Client: What surface does this 85-residue minibinder cover? The target is a DUF835 domain-containing protein from Candidatus Methanomassiliicoccus intestinalis, possibly just one domain of it.

Target sequence: MSGMNKGLFYLFEERVPLRMHQTLRKELGEGRRVLYISKNSPRLLETQLEFEEGLLDARWLSPRPFADCVPPMNLKMFEDVVYEFLQENPDGIIAINGLDVMEMWNSFHPIIDMLSRLRDRINVGNNNMVMSLDPKNFYPPKLEMLESITDEIISSYA

Starting binder: MTVKELIIKFYTMFAKRALEIILELLEDGFLSKEQAKKMFDEAMERKIAEALEDFRINAEDYSEEEEKEFEKELKKRVKSARKKL

Predicted complex (target, then binder):
């Protein structure tokens, strides 16, 4: 019974995305569809999540010119990919790993503005959005801005 | 650690992570050496501007010379990372 509360944006503060992946594995096992946009390649994600069914849509947050890549400098495409998934999957989950990669090619405020719009969309339905990051990789005032737009923070740090 | 030192630390870490990604694209054949240098330089120009804004907001009672010294130190760190391209 220990699933996520639906309609919420969860932030996992952890060195590697272990707790987020545990949560995703449980939700996938319960039949929820997941769109996972990650700085890690889809091949690595498939082995880490150990999932055999077609419930996981894995996208690579990368400037590489592949069809399964979401370019990290193109926030409009990122947002469009997410909205399309949410429209097609009324109880689906958006998973994100790579805010530090997005920050490489974008100013921080536009990223936060985009995430805030996505959170507003998440909050009115039965979807979830989950993000994993290592807080040690972020300048603390920037991390505080992100935390201010999340619904729940699950921290592996004291 | 001072605000200046903290900002330099995080933006230096950012420069190193950006370099790692760009080197991977270069090794995979998606970028020429010239394209990799251009991509790094454009990203760092944006990040130096962001770091200067963070310094202005979070460092209290700074002088024009302290701001110039901060920018010089940051550019030195970015230039050091760039040499690997």
């Amino acid at each position: 019974m220990s699933g996520m509360n639906k309609g919420l944006f969860y932030l996992f503060e952890e060195r590697v995305p272990l707790r987020m992946h545990q949560t995703l594995r449980k939700e996938l096992g319960e039949g929820r569809r997941v769109l996972y946009i990650s700085k890690n390649s889809p091949r690595l994600l498939e082995t880490q999540l150990e999932f055999e069914e077609g419930l996981l849509d894995a996208r690579w947050l990368s400037p590489r010119p592949f069809a399964d890549c979401v370019p990290p400098m193109n926030l409009k495409m990122f947002e469009d990919v997410v909205y399309e998934f949410l429209q097609e999957n009324p109880d689906g989950i958006i998973a994100i790993n790579g805010l530090d990669v997005m920050e490489m090619w974008n100013s921080f405020h536009p990223i936060i503005d985009m995430l805030s719009r996505l959170r507003d969309r998440i909050n009115v339905g039965n979807n979830n959005m989950v993000m994993s990051l290592d807080p040690k990789n972020f300048y603390p005032p920037k991390l505080e801005m992100l935390e201010s737009i999340t619904d729940e923070i699950i921290s592996s740090y004291a | 650690m001072t605000v200046k030192e903290l900002i330099i630390k995080f933006y230096t870490m950012f420069a190193k992570r950006a370099l790692e990604i760009i080197l991977e694209l270069l090794e995979d054949g998606f970028l020429s050496k010239e394209q990799a240098k251009k991509m790094f330089d454009e990203a760092m120009e944006r990040k130096i501007a962001e770091a200067l804004e963070d310094f202005r907001i979070n460092a209290e009672d700074y002088s024009e010379e302290e701001e110039k010294e901060f920018e010089k130190e940051l550019k030195k760190r970015v230039k050091s990372a760039r040499k690997k391209l």

Consultant: Two binder helices and a loop lie across three patches of the target: a loop from Pro63 to Phe66, a central stretch from Asp100 to Phe108 that mixes acidic and hydrophobic side chains, and a segment from Asn137 to Lys142. All the structures and effects here come from computational predictions assessed at the interface, not from measurements.

Client: The first mutant changes binder Leu6 to Thr and Phe30 to Arg. What happens?

Consultant: Leu6 rests on target Tyr139, and Phe30 lies against target Arg64, Pro65 and Phe66. The pair is predicted to be tolerated. Thr6 still meets Tyr139, while Arg30 has no stable partner, suggesting that this loop contact is dispensable. Only improvements carry forward, so the starting design remains the current lead.

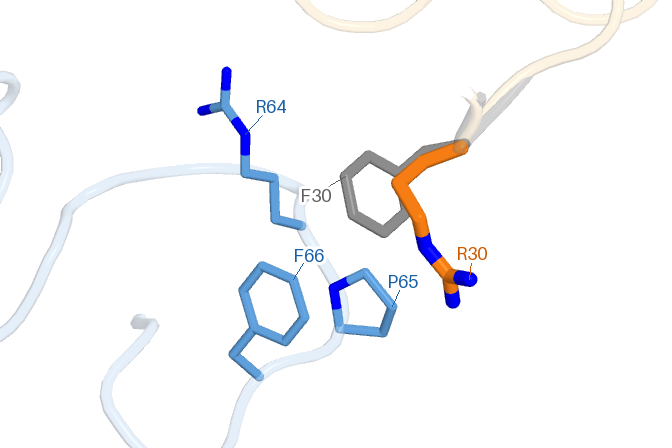
Binder Phe30 to Arg beside target Arg64, Pro65 and Phe66, with the old side chain gray, the new one orange and target residues blue. Only one of the repeated predictions is pictured each time, with dashes for its possible hydrogen bonds; the text goes by what most predictions agree on, which may be fewer bonds.

Client: What about Glu24 to Ala with Lys47 to His?

Consultant: Glu24 forms a salt bridge with target Arg64. Lys47 forms one with target Glu103, touches Met104 and hydrogen-bonds to the backbone of Glu103 and Asn106. Predicted affinity is essentially unchanged. Both bridges disappear, though His47 keeps the Glu103 backbone bond, so neither seems essential.

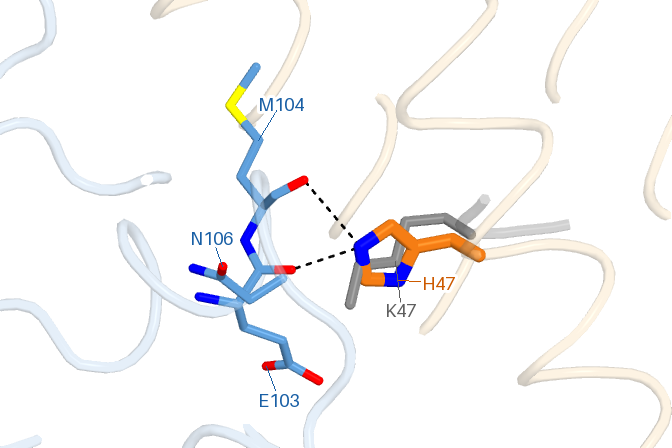
Binder Lys47 to His near target Glu103, Met104 and Asn106.

Client: And Asp28 to Asn alone?

Consultant: Asp28, on the first helix, also pairs with target Arg64. The substitution is predicted to be tolerated, without gain. Neutral Asn28 makes no lasting contact, but binder Glu24 may be partner enough for that arginine.

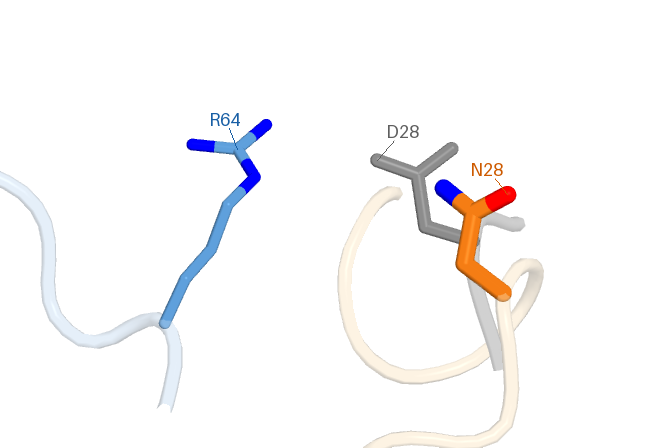
Binder Asp28 to Asn beside target Arg64.

Client: How does Phe14 to Gln with Asp54 to Thr fare?

Consultant: Phe14, on the first helix, sits against target Glu103 and Met104. Asp54, on the second, touches target Tyr139 and forms a salt bridge with Lys142. Predicted affinity falls sharply. The binder cannot be placed reliably, so the new contacts are unknown. Losing hydrophobic cover, the bridge or both could be responsible.

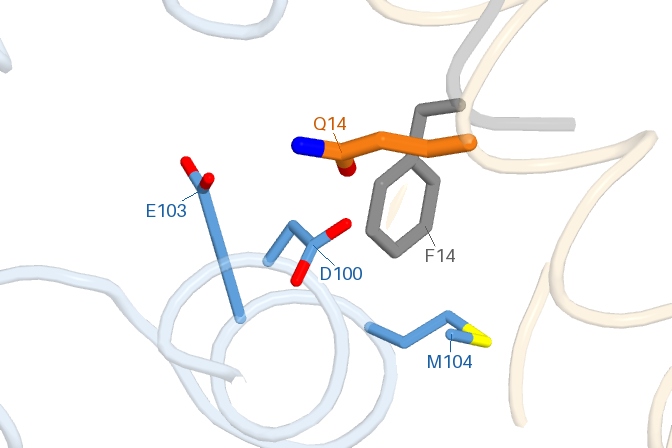
Binder Phe14 to Gln near target Asp100, Glu103 and Met104.

Client: What comes of Phe10 to Met with Phe30 to Tyr?

Consultant: Phe10, on the first helix, spans target Asn137, Phe138, Tyr139 and Pro140, while Phe30 covers the target's Arg64 loop. This mutant is a poorer predicted binder. Tyr30 preserves the loop contacts, but Met10 misses Pro140. A flexible chain probably covers this patch less well than a flat ring, although neither substitution is isolated.

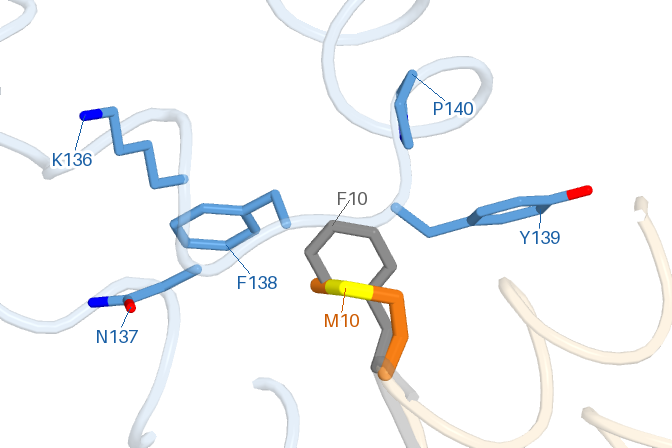
Binder Phe10 to Met against target Lys136 through Pro140.

Client: Suppose Phe10 to Met comes with Ile7 to Trp instead?

Consultant: Ile7 and Phe10 share target Tyr139 as a partner. The combination is predicted to be damaging, and no dependable arrangement emerges. Tryptophan may be too bulky, but Met10 appears in both of these poorer mutants, which hints that the phenylalanine matters.

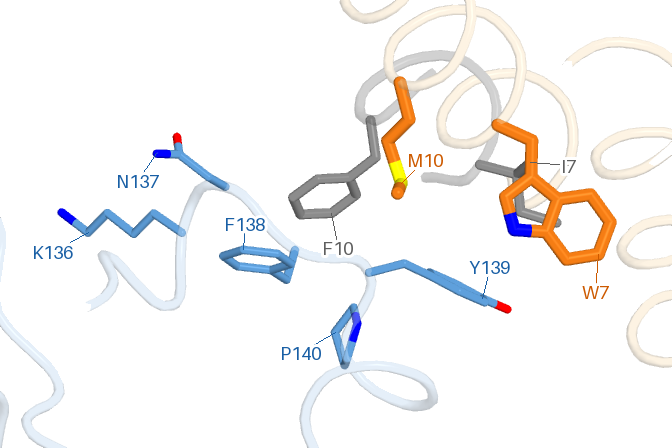
Binder Phe10 to Met and Ile7 to Trp beside target Lys136 through Pro140.

Client: What about Ala18 to Tyr with Ala43 to Phe?

Consultant: Ala18, on the first helix, contacts target Met104, which Ala43 only grazes from the second. The result is a far poorer predicted binder, with no trustworthy placement. Two large rings may simply not fit where the helices approach the target's central stretch.

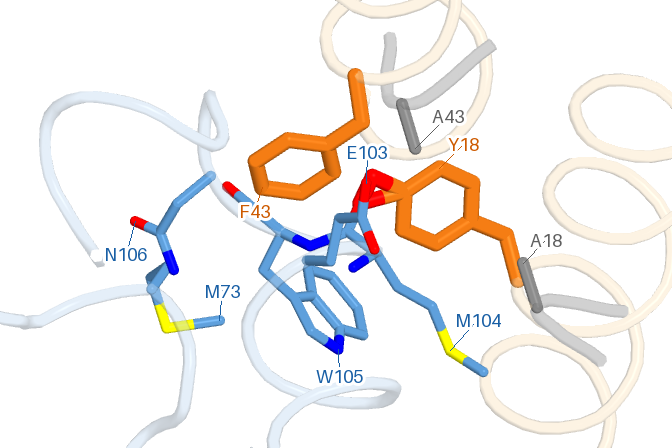
Binder Ala18 to Tyr and Ala43 to Phe near target Met73 and Glu103 through Asn106.

Client: And Ala43 to Pro by itself?

Consultant: Ala43 has only that faint contact with target Met104. Predicted affinity rises sharply, and this mutant becomes the current lead. Pro43 settles against target Trp105, which binder Ala18 now reaches too, and binder Ile21 gains target Pro63. Some contacts go, including binder Arg46 against Trp105. Proline often disrupts helices, but here its compact ring probably suits the tryptophan and may adjust how the helix sits.

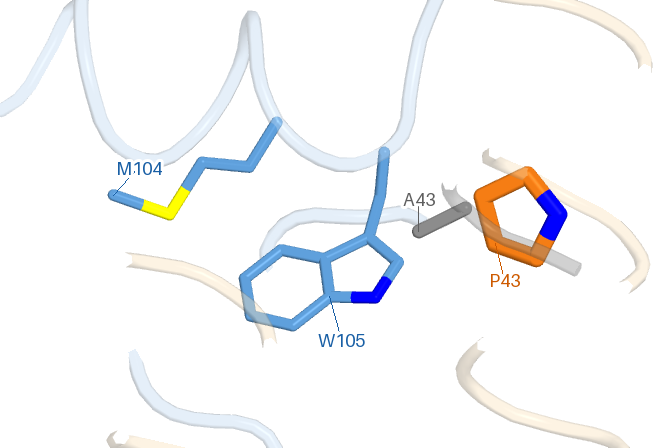
Binder Ala43 to Pro beside target Met104 and Trp105.

Client: With Pro43 in place, what do Val3 to Ile and Phe14 to Leu do?

Consultant: Val3 just brushes target Tyr139, and Phe14 now leans on target Glu103. The pair is predicted to be advantageous, and both substitutions join the current lead. Their own contacts hardly change, so the cause is unclear. Elsewhere, binder Phe30 regains target Arg64, and binder Glu50 no longer sits close to target Glu103, perhaps easing repulsion.

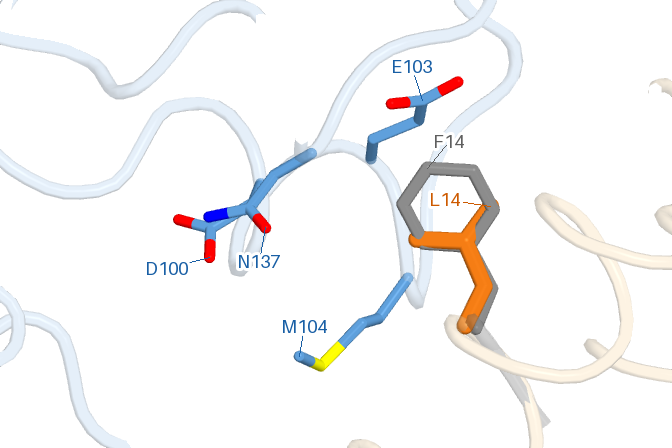
Binder Phe14 to Leu among target Asp100, Glu103, Met104 and Asn137.

Client: How about Leu14 to Lys with Asp54 to Leu?

Consultant: Leu14 lies against target Glu103, while Asp54 touches target Tyr139 and pairs with Lys142. Predicted affinity falls steeply. Lys14 gains a salt bridge to Glu103, and Leu54 keeps Tyr139 but loses the Lys142 bridge. That loss may hurt, or stripping water from the new lysine may cost more than its bridge returns.

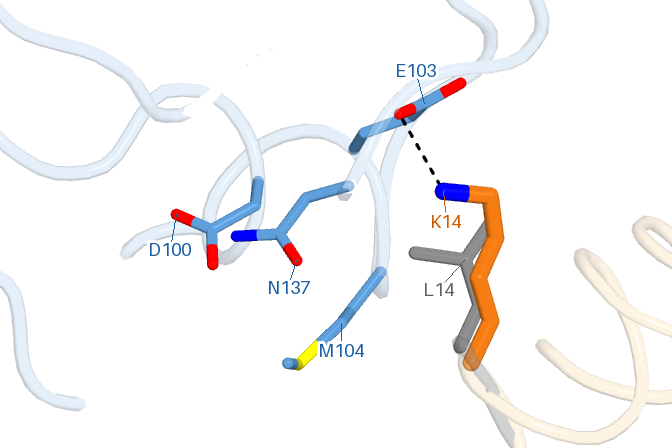
Binder Leu14 to Lys among target Asp100, Glu103, Met104 and Asn137.

Client: What follows from Arg17 to Ile and Phe30 to Leu?

Consultant: Arg17, on the first helix, forms a salt bridge with target Asp100, hydrogen-bonds to Asn137 and touches Met104. Phe30 covers target Arg64 through Phe66. Predicted affinity holds about level, so the current lead stays. Ile17 meets target Asp100 and Val101, and Leu30 gives up Phe66. New packing may offset the lost polar contacts.

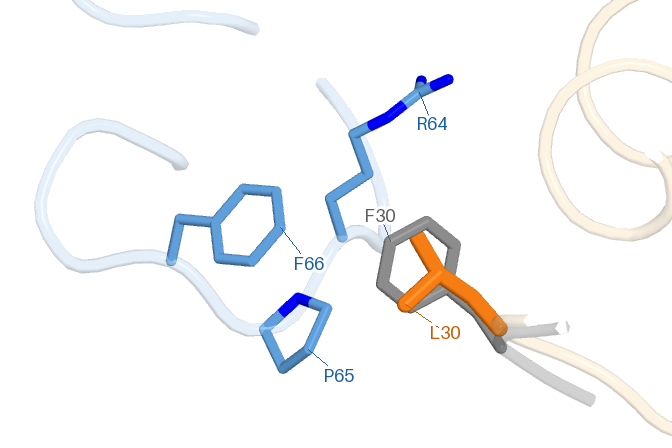
Binder Phe30 to Leu beside target Arg64, Pro65 and Phe66.

Client: And Leu14 to Ile with Leu25 to Met?

Consultant: Leu14 contacts target Glu103, and Leu25, further along the same helix, contacts target Pro63 and Arg64. These are predicted to be tolerated but are not carried forward. Ile14 adds target Met104, and Met25 keeps the same partners. Both positions seem to accept similarly sized hydrophobic side chains.

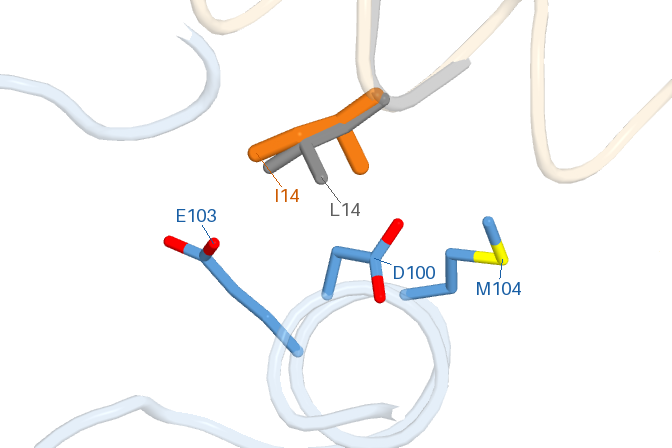
Binder Leu14 to Ile near target Asp100, Glu103 and Met104.

Client: What does Ile7 to Val with Arg17 to His do?

Consultant: Ile7 rests on target Tyr139, and Arg17 reaches target Asp100, Met104 and Asn137. This is a much poorer predicted binder. The shorter Val7 loses its contact, His17 keeps only Met104, and binder Phe10 comes away from target Asn137, Phe138 and Pro140. That patch apparently loosens, though either substitution could be the cause.

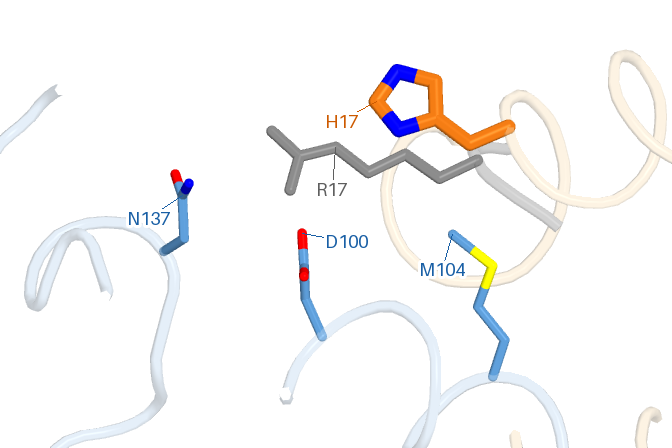
Binder Arg17 to His near target Asp100, Met104 and Asn137.

Client: How does Ile7 to Met with Glu50 to Asn compare?

Consultant: Ile7 touches target Tyr139, while Glu50, on the second helix, lies against target Ser107 and hydrogen-bonds to it. The pair is predicted to be strongly damaging. Met7 retains Tyr139 and Asn50 retains the hydrogen bond, so local contacts explain little. Binder Phe10 loses target Pro140, and binder Ala18 and Ile21 lose target Met104, suggesting a wider shift.

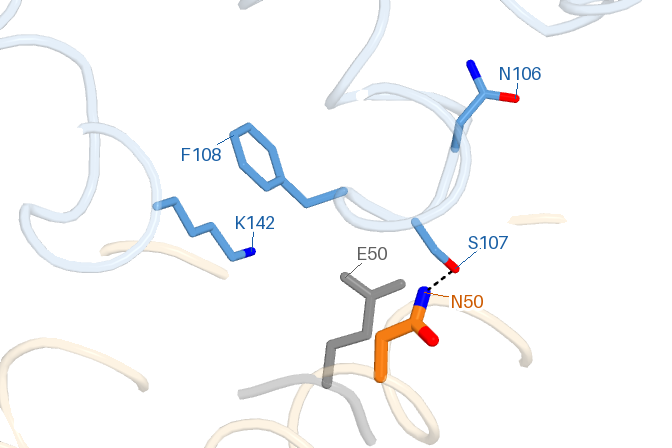
Binder Glu50 to Asn near target Asn106, Ser107, Phe108 and Lys142.

Client: What about Leu6 to Tyr together with Leu14 to Lys?

Consultant: In the current lead, Leu6 meets target Tyr139 and Pro140, and Leu14 meets target Glu103. Predicted affinity falls a long way. Tyr6 keeps its partners and Lys14 again bridges to Glu103, but neighboring binder residues lose contacts with target Met104, Asn137 and Pro140. With Asp54 intact this time, suspicion grows that position 14 takes a charge poorly.

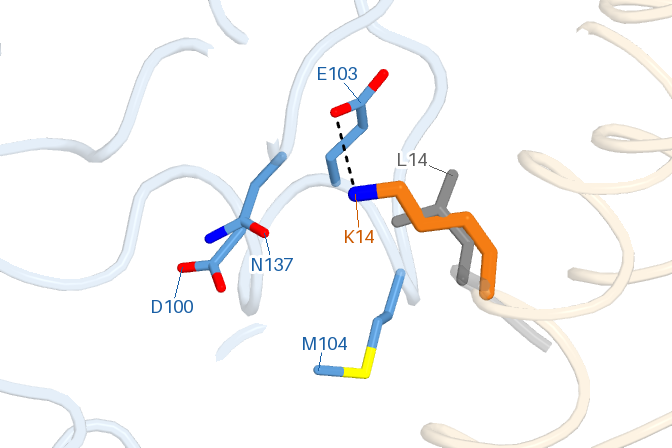
Binder Leu14 to Lys beside target Asp100, Glu103, Met104 and Asn137.

Client: And Leu14 to Tyr with Arg17 to His?

Consultant: Leu14 sits on target Glu103, next to Arg17 and its target partners Asp100, Met104 and Asn137. The mutant is a far poorer predicted binder. Tyr14 hydrogen-bonds to Glu103, His17 again holds only Met104, and binder Phe10 loses target Pro140. A polar group may be unwelcome at 14, but His17 could equally account for the drop.

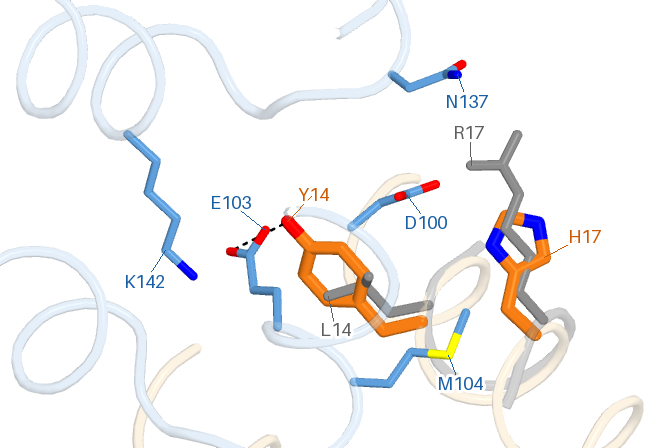
Binder Leu14 to Tyr and Arg17 to His near target Asp100, Glu103, Met104, Asn137 and Lys142.

Client: What happens with Met39 to Phe?

Consultant: Met39, on the second helix, nestles against target Pro63 and Trp105. This single substitution is predicted to be severely damaging. No reliable complex emerges to inspect, but a rigid ring probably cannot occupy the space that flexible methionine fits.

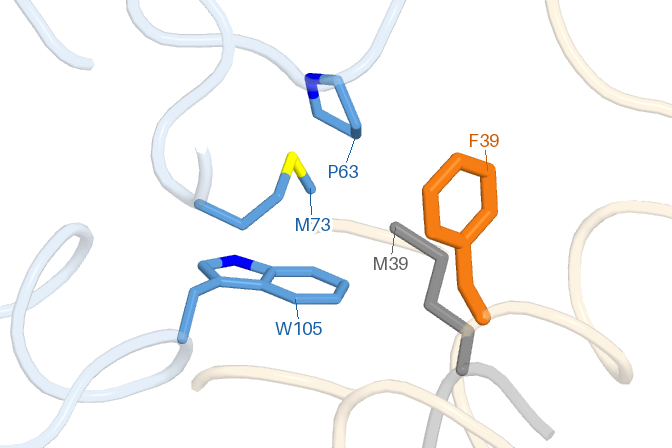
Binder Met39 to Phe among target Pro63, Met73 and Trp105.

Client: How about Arg17 to Glu with Asn58 to Asp?

Consultant: Arg17 pairs with target Asp100 and contacts Met104 and Asn137, while Asn58, on the second helix, hydrogen-bonds to target Tyr139. Predicted affinity rises, and both substitutions enter the current lead. Glu17 keeps Met104 but puts a negative charge near Asp100, and Asp58 keeps the Tyr139 bond. These contacts do not explain the gain. Aspartate may accept that hydrogen bond more strongly, but neither substitution can be credited alone.

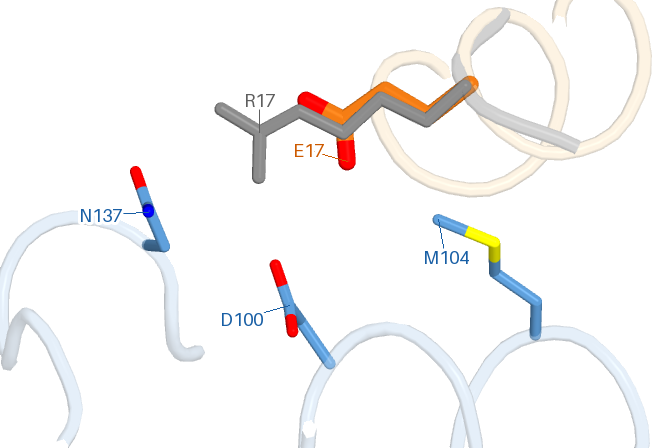
Binder Arg17 to Glu near target Asp100, Met104 and Asn137.

Client: Which design comes out best overall?

Consultant: That one, a far better predicted binder than the start. It carries Val3 to Ile, Phe14 to Leu, Arg17 to Glu, Ala43 to Pro and Asn58 to Asp, and its interface is modelled with confidence.

Final binder: MTIKELIIKFYTMLAKEALEIILELLEDGFLSKEQAKKMFDEPMERKIAEALEDFRIDAEDYSEEEEKEFEKELKKRVKSARKKL

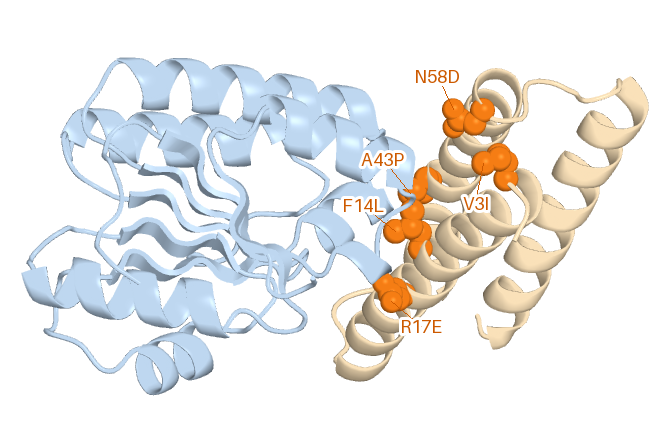
The whole final complex, with the target pale blue, the binder pale orange and side chains that differ from the start as orange spheres.

Client: So what does this target want from a binder?

Consultant: The predictions favor a close hydrophobic fit around target Met104 and Trp105, supplied by binder Ala18, Ile21, Ile22, Met39 and Pro43. Proline at 43 is the only substitution to give a gain by itself. Avoid phenylalanine at 39 and paired aromatic rings at 18 and 43.

Around target Tyr139, they favor keeping binder Ile7 and the Phe10 ring, with Asp54 pairing with target Lys142 and Asp58 hydrogen-bonding to the tyrosine. Binder position 14 does best with leucine or isoleucine, even though it faces acidic target Glu103. Every mutant with glutamine, lysine or tyrosine there is a much poorer predicted binder, as are both with histidine at 17, where arginine, isoleucine and glutamate all appear workable. These preferences come from paired substitutions, so they are less certain.

Binder positions 24, 25, 28 and 30, along the target's Arg64 loop, look more forgiving. Overall, the predictions favor preserving snug packing at the Trp105 and Tyr139 patches over adding a salt bridge at its expense.